Mutational study of a minibinder against a Cd(II)/Pb(II)-responsive transcriptional regulator

The chemical problem at this site was how to cover a surface rich in charged and polar groups. Arginines and glutamates lay among tyrosines and a few aliphatic side chains, spread over helices, short strands and loops. A binder on such a surface must replace the water it strips from polar groups while still finding nonpolar atoms to pack against. The target was a Cd(II)/Pb(II)-responsive transcriptional regulator from Gammaproteobacteria, possibly a single domain of it, and the binder was an 81-residue helical miniprotein.

Target sequence: MRIGQLAEKTGIPVETIRYYEKEALISEPQRTENNYRKYTRKHLEELLFIKNCRAFDMTHEEIHQMIDAMKHPSDNCHAINAIIGEHLHHIDERIAELKILKETLATLQSSCMSNHTIDECTIVEGLNTMTIDAPAKGSKSHLG

Starting binder sequence: MTYEEIKAEAEDWAKDYLADFFEREGVSEEEANKHIKDLAKKLMEGQEDFFREIEEKGIEGLEFYFIVYENLLKRFKKYLN

In silico complex, binder last:
Amino acid sequence: MRIGQLAEKTGIPVETIRYYEKEALISEPQRTENNYRKYTRKHLEELLFIKNCRAFDMTHEEIHQMIDAMKHPSDNCHAINAIIGEHLHHIDERIAELKILKETLATLQSSCMSNHTIDECTIVEGLNTMTIDAPAKGSKSHLG
Amino acid sequence: MTYEEIKAEAEDWAKDYLADFFEREGVSEEEANKHIKDLAKKLMEGQEDFFREIEEKGIEGLEFYFIVYENLLKRFKKYLN
């Protein structure tokens, strides 16, 4: 099949499929006699796997590690389990961070005096003056 | 990516895009192949400044493929009209 049909079947944009090919996240497609790319059911299955991993906020690097481990199907599942376990830890860290941010923002909201002008707004003053620590490394796993 | 790598990747992609287009139009690969090389070259004509900007800004990764694909679609639509 051509790249356009592959994009339709997976719901993955054509440019993203080309990016995945360049990054070796999917197998290199065979070429026809006229040197045009030909994608197969194997490529469809590889893309659906990546799509599922991305839905759990896994990074391209984590997906690479998964795919590399899967090249050795006779090995035990320990490497895969370890990758998932580390990702679960990053998710837990992000949940904890979001809880703190939520509580901080709720406290700011509760400081609002509805009869004040924007110049007097304690929410705006708090946002201008507060210091918030940078997110933990794992908190950026989905978007980088 | 260098200018030459950017241009080569864009042209390679234009050929695959056109192969997809002709297949959807019911044209055999053999018949489509007679035209794709020349048409891909026409789509790349006058693109020197576009490719130089990509090189100068260091655009790569998914952003590269997104920008190149949008440019290809825009030029192909103009060519058909």

All structures and binding effects here were model predictions, and experiments might show something different.

In the starting complex, the binder's first helix ran past target Arg2, Gly4, Arg18 and Arg37. Its second helix met target Thr32, Asn34 and Tyr36, and its fourth lay against the helical stretch from target Val14 to Lys22. Each design carried one mutation and was compared with the reference, meaning the best binder up to that point, initially the starting sequence.

Design 1. The predicted annotation for Glu23Asp was affinity-neutral. In the binder's first helix, Glu23 had packed against target Arg2, a loop residue, and formed a salt bridge with it. Aspartate, one methylene shorter, kept the packing but lost the bridge, while binder Asp16 gained a salt bridge to target Arg18. Either the two changes offset each other or the original ion pair was worth little. The mutation was not kept.

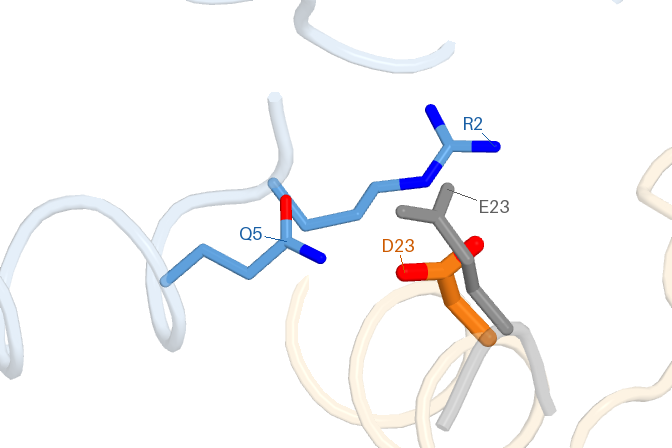
Glu23Asp beside target Arg2 and Gln5, with the old side chain in gray, the new one in orange and target residues in blue. These views use one predicted model apiece and draw its polar contacts as dashes; the text follows the consensus of the predictions, so the two can differ.

Design 2. Asp16Tyr left the protein a far weaker binder in the prediction. Asp16, in the first helix, had packed on the target's strand residue Arg37, paired with its charge and hydrogen-bonded to its backbone. Tyrosine packed on target Arg37 and Tyr39 but made neither polar interaction. Binder Asp20 also lost its packing on target Arg2, and binder Glu29 its hydrogen bond to target Asn34. A bulky neutral ring appeared to be a poor substitute for a small carboxylate here, and it was discarded.

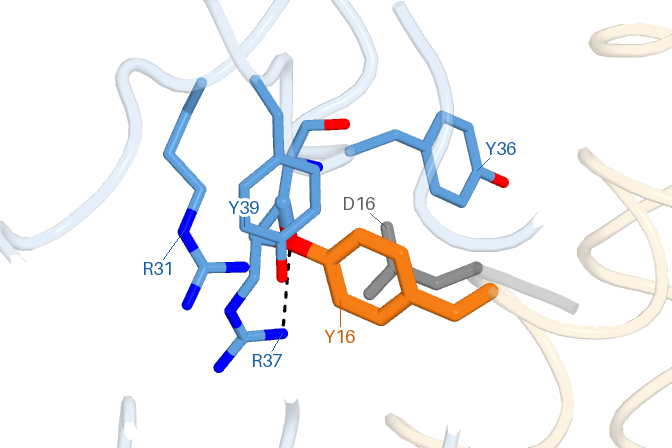
Asp16Tyr with target Arg31, Tyr36, Arg37 and Tyr39.

Design 3. The Tyr65Leu change was computed to be neutral for binding. From the fourth helix, Tyr65 had lain across target Glu15, Arg18, Tyr19 and Lys22. Leucine retained all but Glu15, while binder Leu62 lost touch with target Thr16 and binder Tyr69 with target Glu15. Long charged side chains have nonpolar stems, and leucine could apparently cover those of the arginine and lysine well enough in this background. The reference kept its tyrosine.

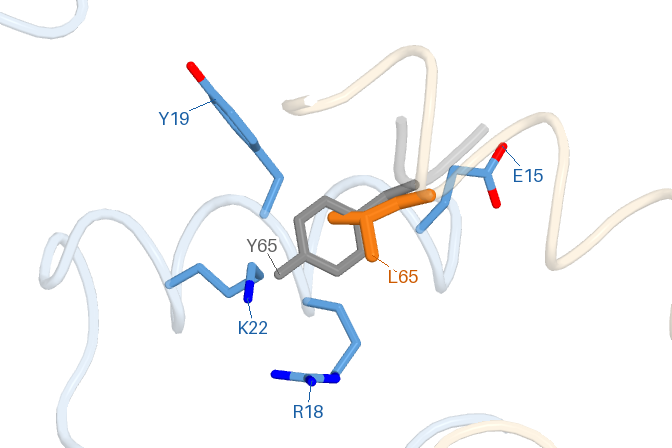
Tyr65Leu with target Glu15, Arg18, Tyr19 and Lys22.

Design 4. The Leu62Tyr variant was set against the reference, and its modelled binding was indistinguishable. Both side chains packed from the fourth helix onto target Glu15, Thr16 and Tyr19, although in the variant binder Asp12 lost its salt bridge to target Arg18. There seemed to be room for a ring, but the extra bulk and hydroxyl found no new partner. Leucine stayed.

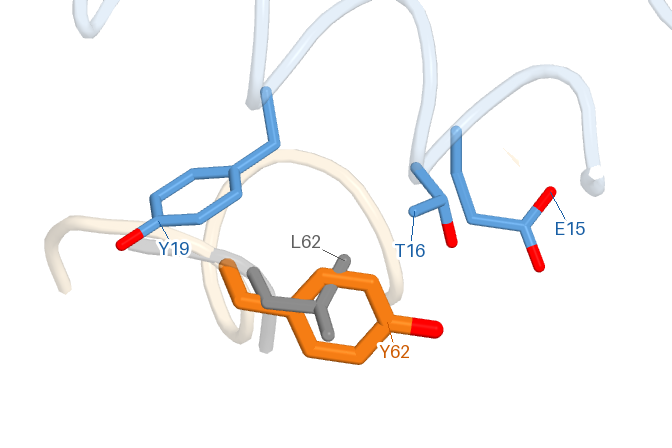
Leu62Tyr with target Glu15, Thr16 and Tyr19.

Design 5. Arg24Glu was annotated as affinity-reducing in the prediction. Arg24, in the first helix, had packed on target Gly4, hydrogen-bonded to its backbone and formed a salt bridge with target Glu8 in the same target helix. Glutamate made no lasting contact, and new packing between binder Trp13 and target Ile3 did not make up for that. The reversal removed a hydrogen-bond donor and may also have brought like charges together. It was not retained.

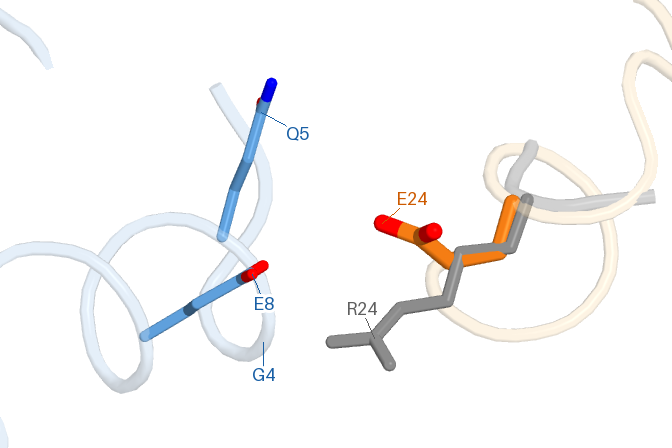
Arg24Glu near target Gly4, Gln5 and Glu8.

Design 6. Arg24Met left the protein a weaker predicted binder and was also dropped. Methionine is long and flexible but uncharged, and it held none of arginine's contacts with target Gly4 and Glu8. Since a neutral side chain also cost predicted affinity, repulsion was not needed to explain the glutamate result. Loss of the positive, hydrogen-bonding group was the simpler inference for both.

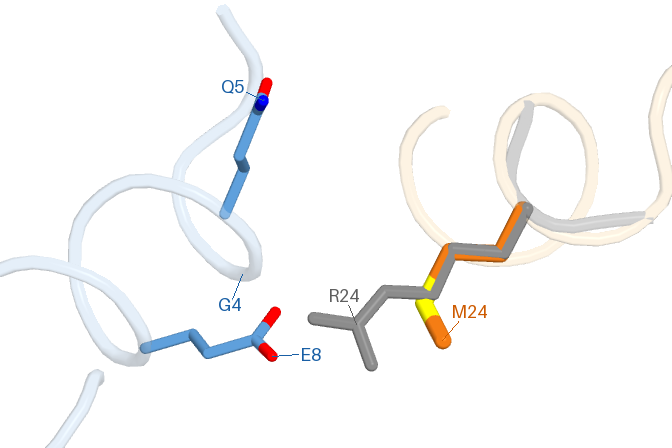
Arg24Met near target Gly4, Gln5 and Glu8.

Design 7. The Tyr65His change had a neutral predicted effect on binding. The smaller ring preserved tyrosine's packing on target Glu15, Arg18 and Tyr19 but no longer reached Lys22, and binder Asp16 gained a salt bridge to target Arg18. Together with the leucine variant, this suggested that the starting binder could spare a contact at either edge of this patch while Arg18 and Tyr19 remained covered. The reference was unchanged.

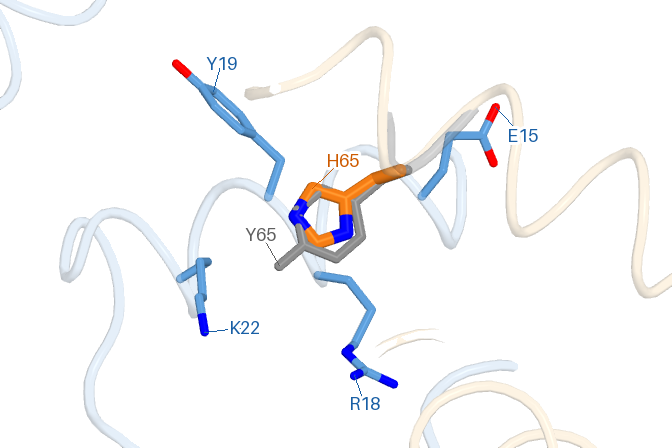
Tyr65His with target Glu15, Arg18, Tyr19 and Lys22.

Design 8. When the Asn33Met variant was compared with the reference, its predicted binding was far inferior. Asn33, in the second helix, had both packed against and hydrogen-bonded to target Asn34 in a loop and Tyr36 in the adjoining strand. The methionine variant could not be placed reliably on the target, so its contacts were unknown. Losing a compact amide that can both donate and accept hydrogen bonds was a plausible cause. The mutation was rejected.

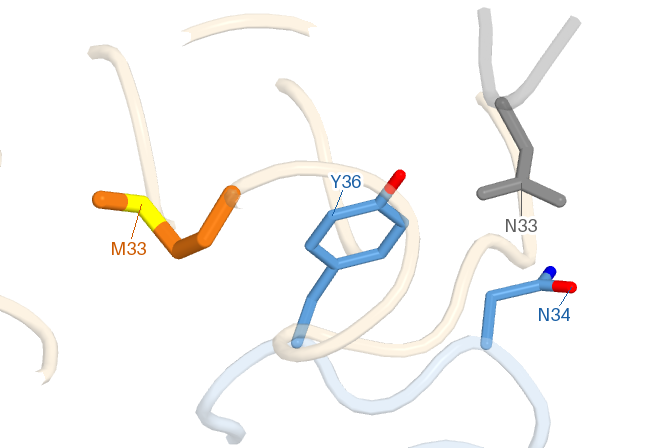
Asn33Met with target Asn34 and Tyr36, the variant laid onto the earlier design's pose.

Design 9. The computed annotation for Arg24Lys was affinity-neutral. Lysine only grazed target Gly4 and Glu8, where arginine had made a backbone hydrogen bond and a salt bridge. It nevertheless avoided the penalty seen with glutamate and methionine, which suggested that positive charge near target Glu8 mattered more than the exact geometry of the guanidinium group. With no gain from lysine, arginine was kept.

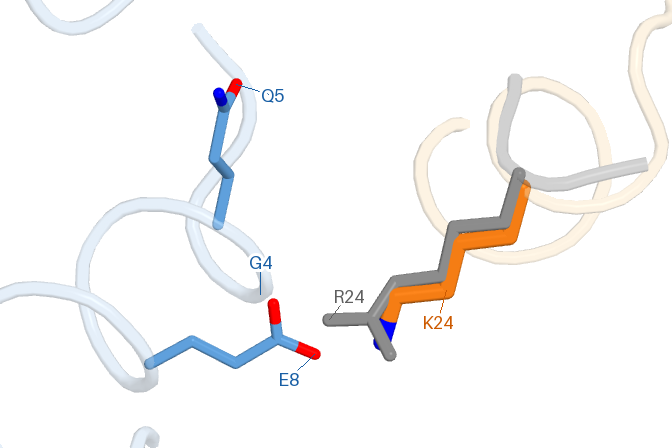
Arg24Lys near target Gly4, Gln5 and Glu8.

Design 10. Asn33Lys made the protein a far weaker binder in the model. Lysine formed no stable contact in place of asparagine's bonds to target Asn34 and Tyr36, and the binder shifted on the target. Binder Trp13 left target Val14 and Glu15 for Ile3 and Arg37, binder Tyr17 met target Val14, and binder Asp12 lost its bridge to target Arg18. Both long replacements, one neutral and one charged, had now fared badly, suggesting that the short amide helped fix the binder's position. Asn33 remained.

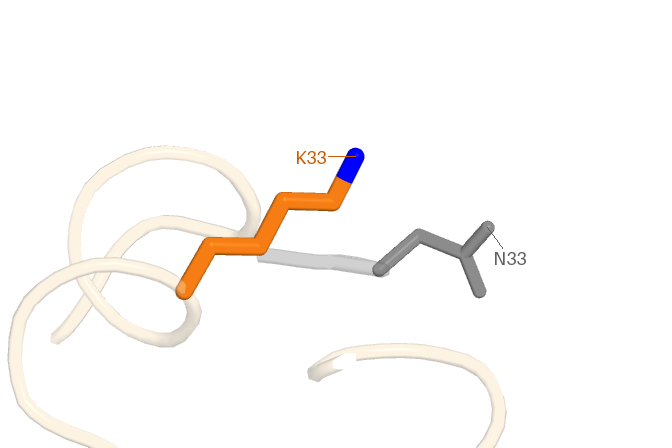
Asn33Lys, with the old binder laid onto the new pose and no target residue close enough to be drawn.

Design 11. The Trp13Phe change was predicted to help binding. From the first helix, phenylalanine packed on target Val14, Glu15 and Arg18, the same partners that tryptophan had, so the contacts alone did not explain the gain. A smaller ring without the indole NH may have fitted more comfortably against the valine and the stems of the charged residues. This design became the reference.

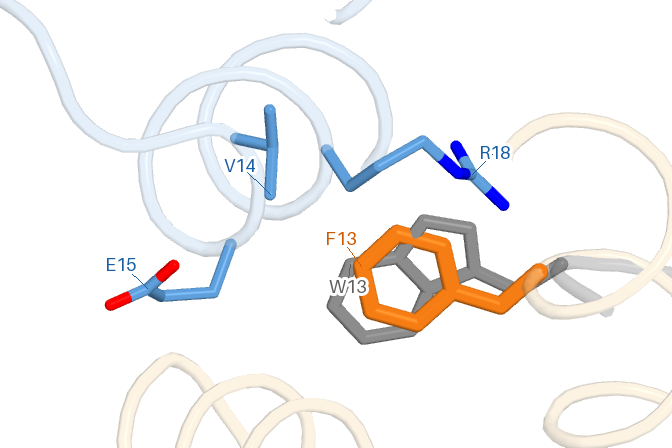
Trp13Phe with target Val14, Glu15 and Arg18.

Design 12. Set against the new reference, the Asp20Val variant showed far inferior computed binding. Asp20, in the first helix, had packed on target Arg2 and Gly4 and hydrogen-bonded to the Gly4 backbone. No dependable binding mode emerged with valine. A carboxylate suits an exposed backbone NH near the start of a helix, whereas valine cannot accept that bond and is also a poorer helix former. Either effect could have contributed, and aspartate was kept.

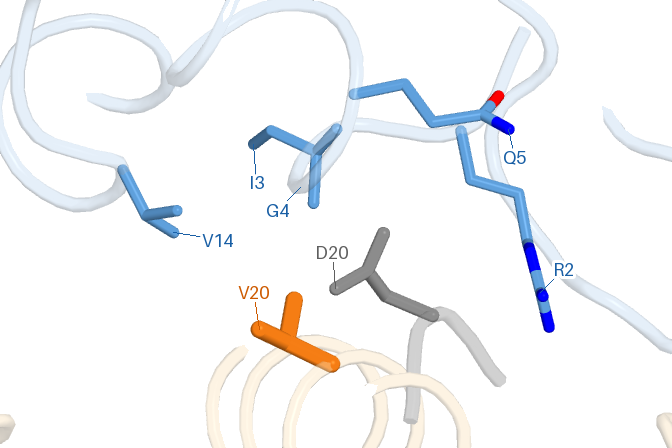
Asp20Val with target Arg2, Ile3, Gly4, Gln5 and Val14.

Design 13. Glu9Met received a predicted annotation of affinity-neutral. Glu9, early in the first helix, had formed a salt bridge with target Arg18, and methionine found no consistent partner. Binder Asp12 also lost its bridge to target Arg31, while binder Asp16 gained packing on target Ile3 and gave up its salt bridge and backbone hydrogen bond to target Arg37. The Glu9 ion pair seemed dispensable, perhaps because Asp12 also served Arg18. The mutation was not carried forward.

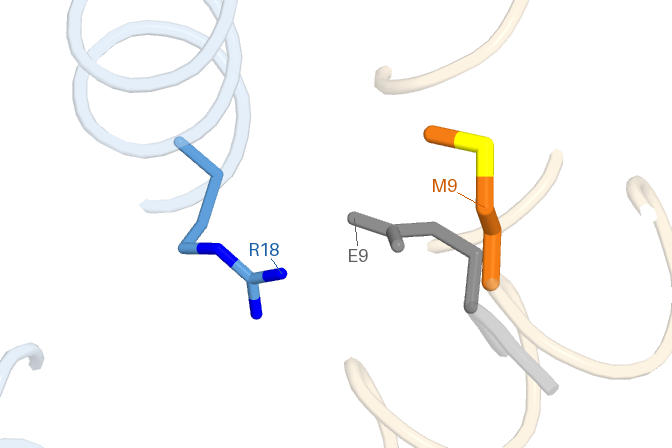
Glu9Met with target Arg18.

Design 14. Glu23Asp, now combined with Phe13, left the protein a stronger predicted binder. As before, aspartate kept the packing on target Arg2 and lost the salt bridge. Binder Asp16 gained packing on target Ile3 and lost its polar bonds to target Arg37, and binder Asp12 lost its bridge to target Arg31. Those same shifts had accompanied a neutral result in design 13, so they did not readily account for the improvement. Because this mutation had been neutral alongside Trp13, its benefit appeared to depend on the background. The double mutant became the reference.

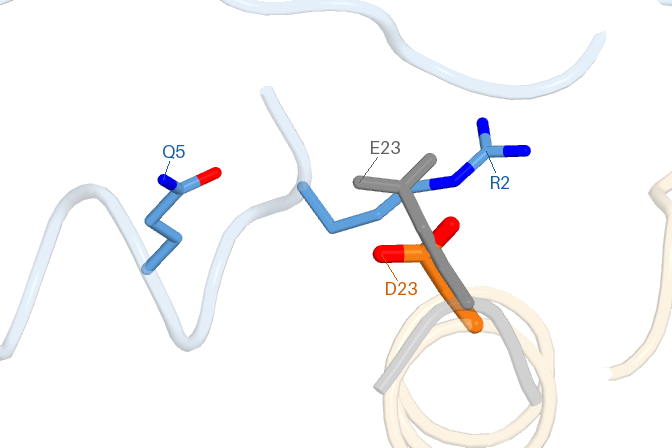
Glu23Asp in the Phe13 background, beside target Arg2 and Gln5.

Design 15. The Glu29Val change hurt predicted binding severely. From the second helix, Glu29 had formed a salt bridge with target Arg2, hydrogen-bonded to target Thr32 and Asn34, and packed on Thr32 and Tyr36. Valine merely brushed Arg2 and Asn34. Binder Asp12 and Asp16 regained bridges to target Arg31 and Arg37, respectively, but binder Phe13 lost its packing on target Glu15 and Asp16 its packing on target Ile3. A short nonpolar side chain apparently could not replace this polar network, and it was discarded.

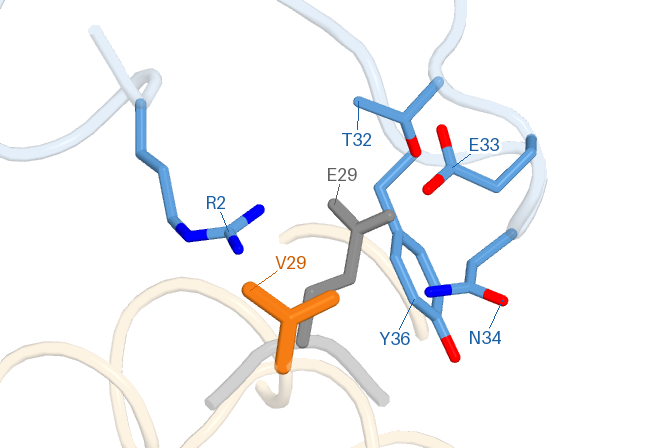
Glu29Val with target Arg2, Thr32, Glu33, Asn34 and Tyr36.

Design 16. The Glu29Asn variant was compared with the reference, and its modelled binding was far inferior. Asparagine hydrogen-bonded to target Arg2 but lacked glutamate's salt bridge and its contacts with target Thr32, Asn34 and Tyr36. Binder Asp16 recovered its hydrogen bond to the target Arg37 backbone, while packing was lost between binder Asp16, Arg24 and Phe66 and target Ile3, Gly4 and Glu15, respectively. Polarity alone seemed insufficient. Both replacements were shorter and uncharged, so the roles of reach and charge could not be separated. Glu29 stayed.

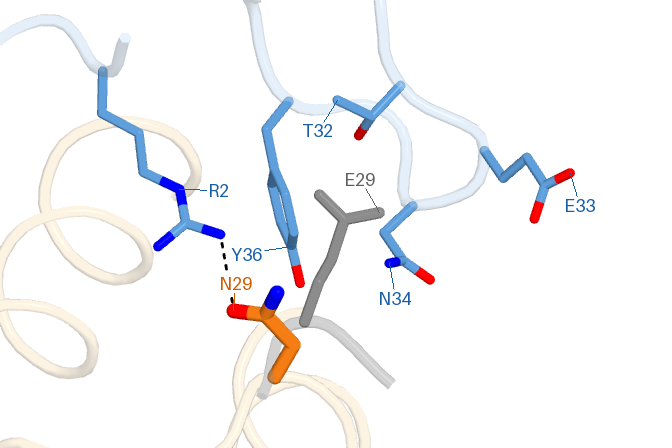
Glu29Asn with target Arg2, Thr32, Glu33, Asn34 and Tyr36.

Design 17. The predicted annotation for Tyr65Leu in the double mutant was affinity-reducing. Leucine again kept target Arg18, Tyr19 and Lys22 and lost Glu15. Binder Glu9 gained a bridge to target Lys22 and binder Leu62 gained packing on target Glu15, but binder Asp16 and Ala19 lost their packing on target Ile3 and Arg2, respectively. The local change matched the neutral one in design 3 and so did not explain the difference. Possibly the ring at position 65 mattered more once the ring at position 13, which shared Glu15 and Arg18 with it, had become smaller. Tyrosine was retained.

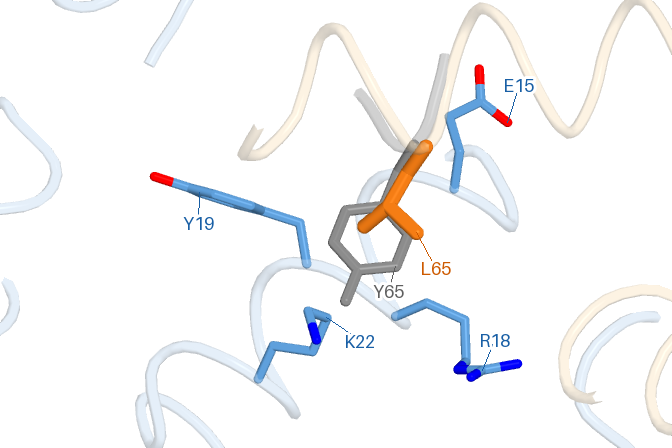
Tyr65Leu in the Phe13 and Asp23 background, with target Glu15, Arg18, Tyr19 and Lys22.

The best binder overall was design 14, carrying Trp13Phe and Glu23Asp. Its predicted binding was far better than that of the starting sequence, and its interface was modelled with confidence.

Final binder sequence: MTYEEIKAEAEDFAKDYLADFFDREGVSEEEANKHIKDLAKKLMEGQEDFFREIEEKGIEGLEFYFIVYENLLKRFKKYLN

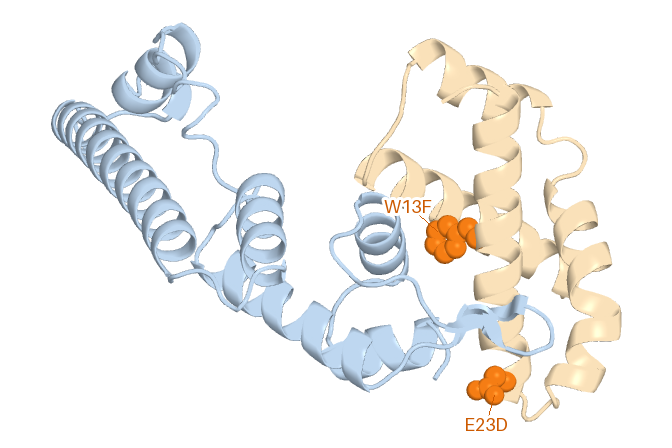
The whole final complex, with the target in pale blue, the binder in pale orange and the Trp13Phe and Glu23Asp side chains as orange spheres.

For this target, the predictions favored a binder anchored by well-placed polar side chains. These were Asp20 at the backbone of target Gly4, Glu29 between target Arg2, Thr32 and Asn34, and Asn33 against target Asn34 and Tyr36. They also favored the small, acidic Asp16 near target Arg18 and Arg37, although its exact bonds varied, and a positive side chain, arginine or lysine, at binder position 24 facing target Glu8.

Over the target helix bearing Val14, Glu15, Arg18 and Tyr19, the predictions favored nonpolar packing, with phenylalanine preferred to tryptophan at binder position 13. With Phe13 present, aspartate was preferred at position 23, and in that double mutant tyrosine was preferred to leucine at 65. Binder positions 9 and 62 tolerated the replacements tried. The changes to avoid, by these predictions, were a bulky ring at 16, valine at 20, loss of positive charge at 24, short uncharged residues at 29 and long side chains at 33.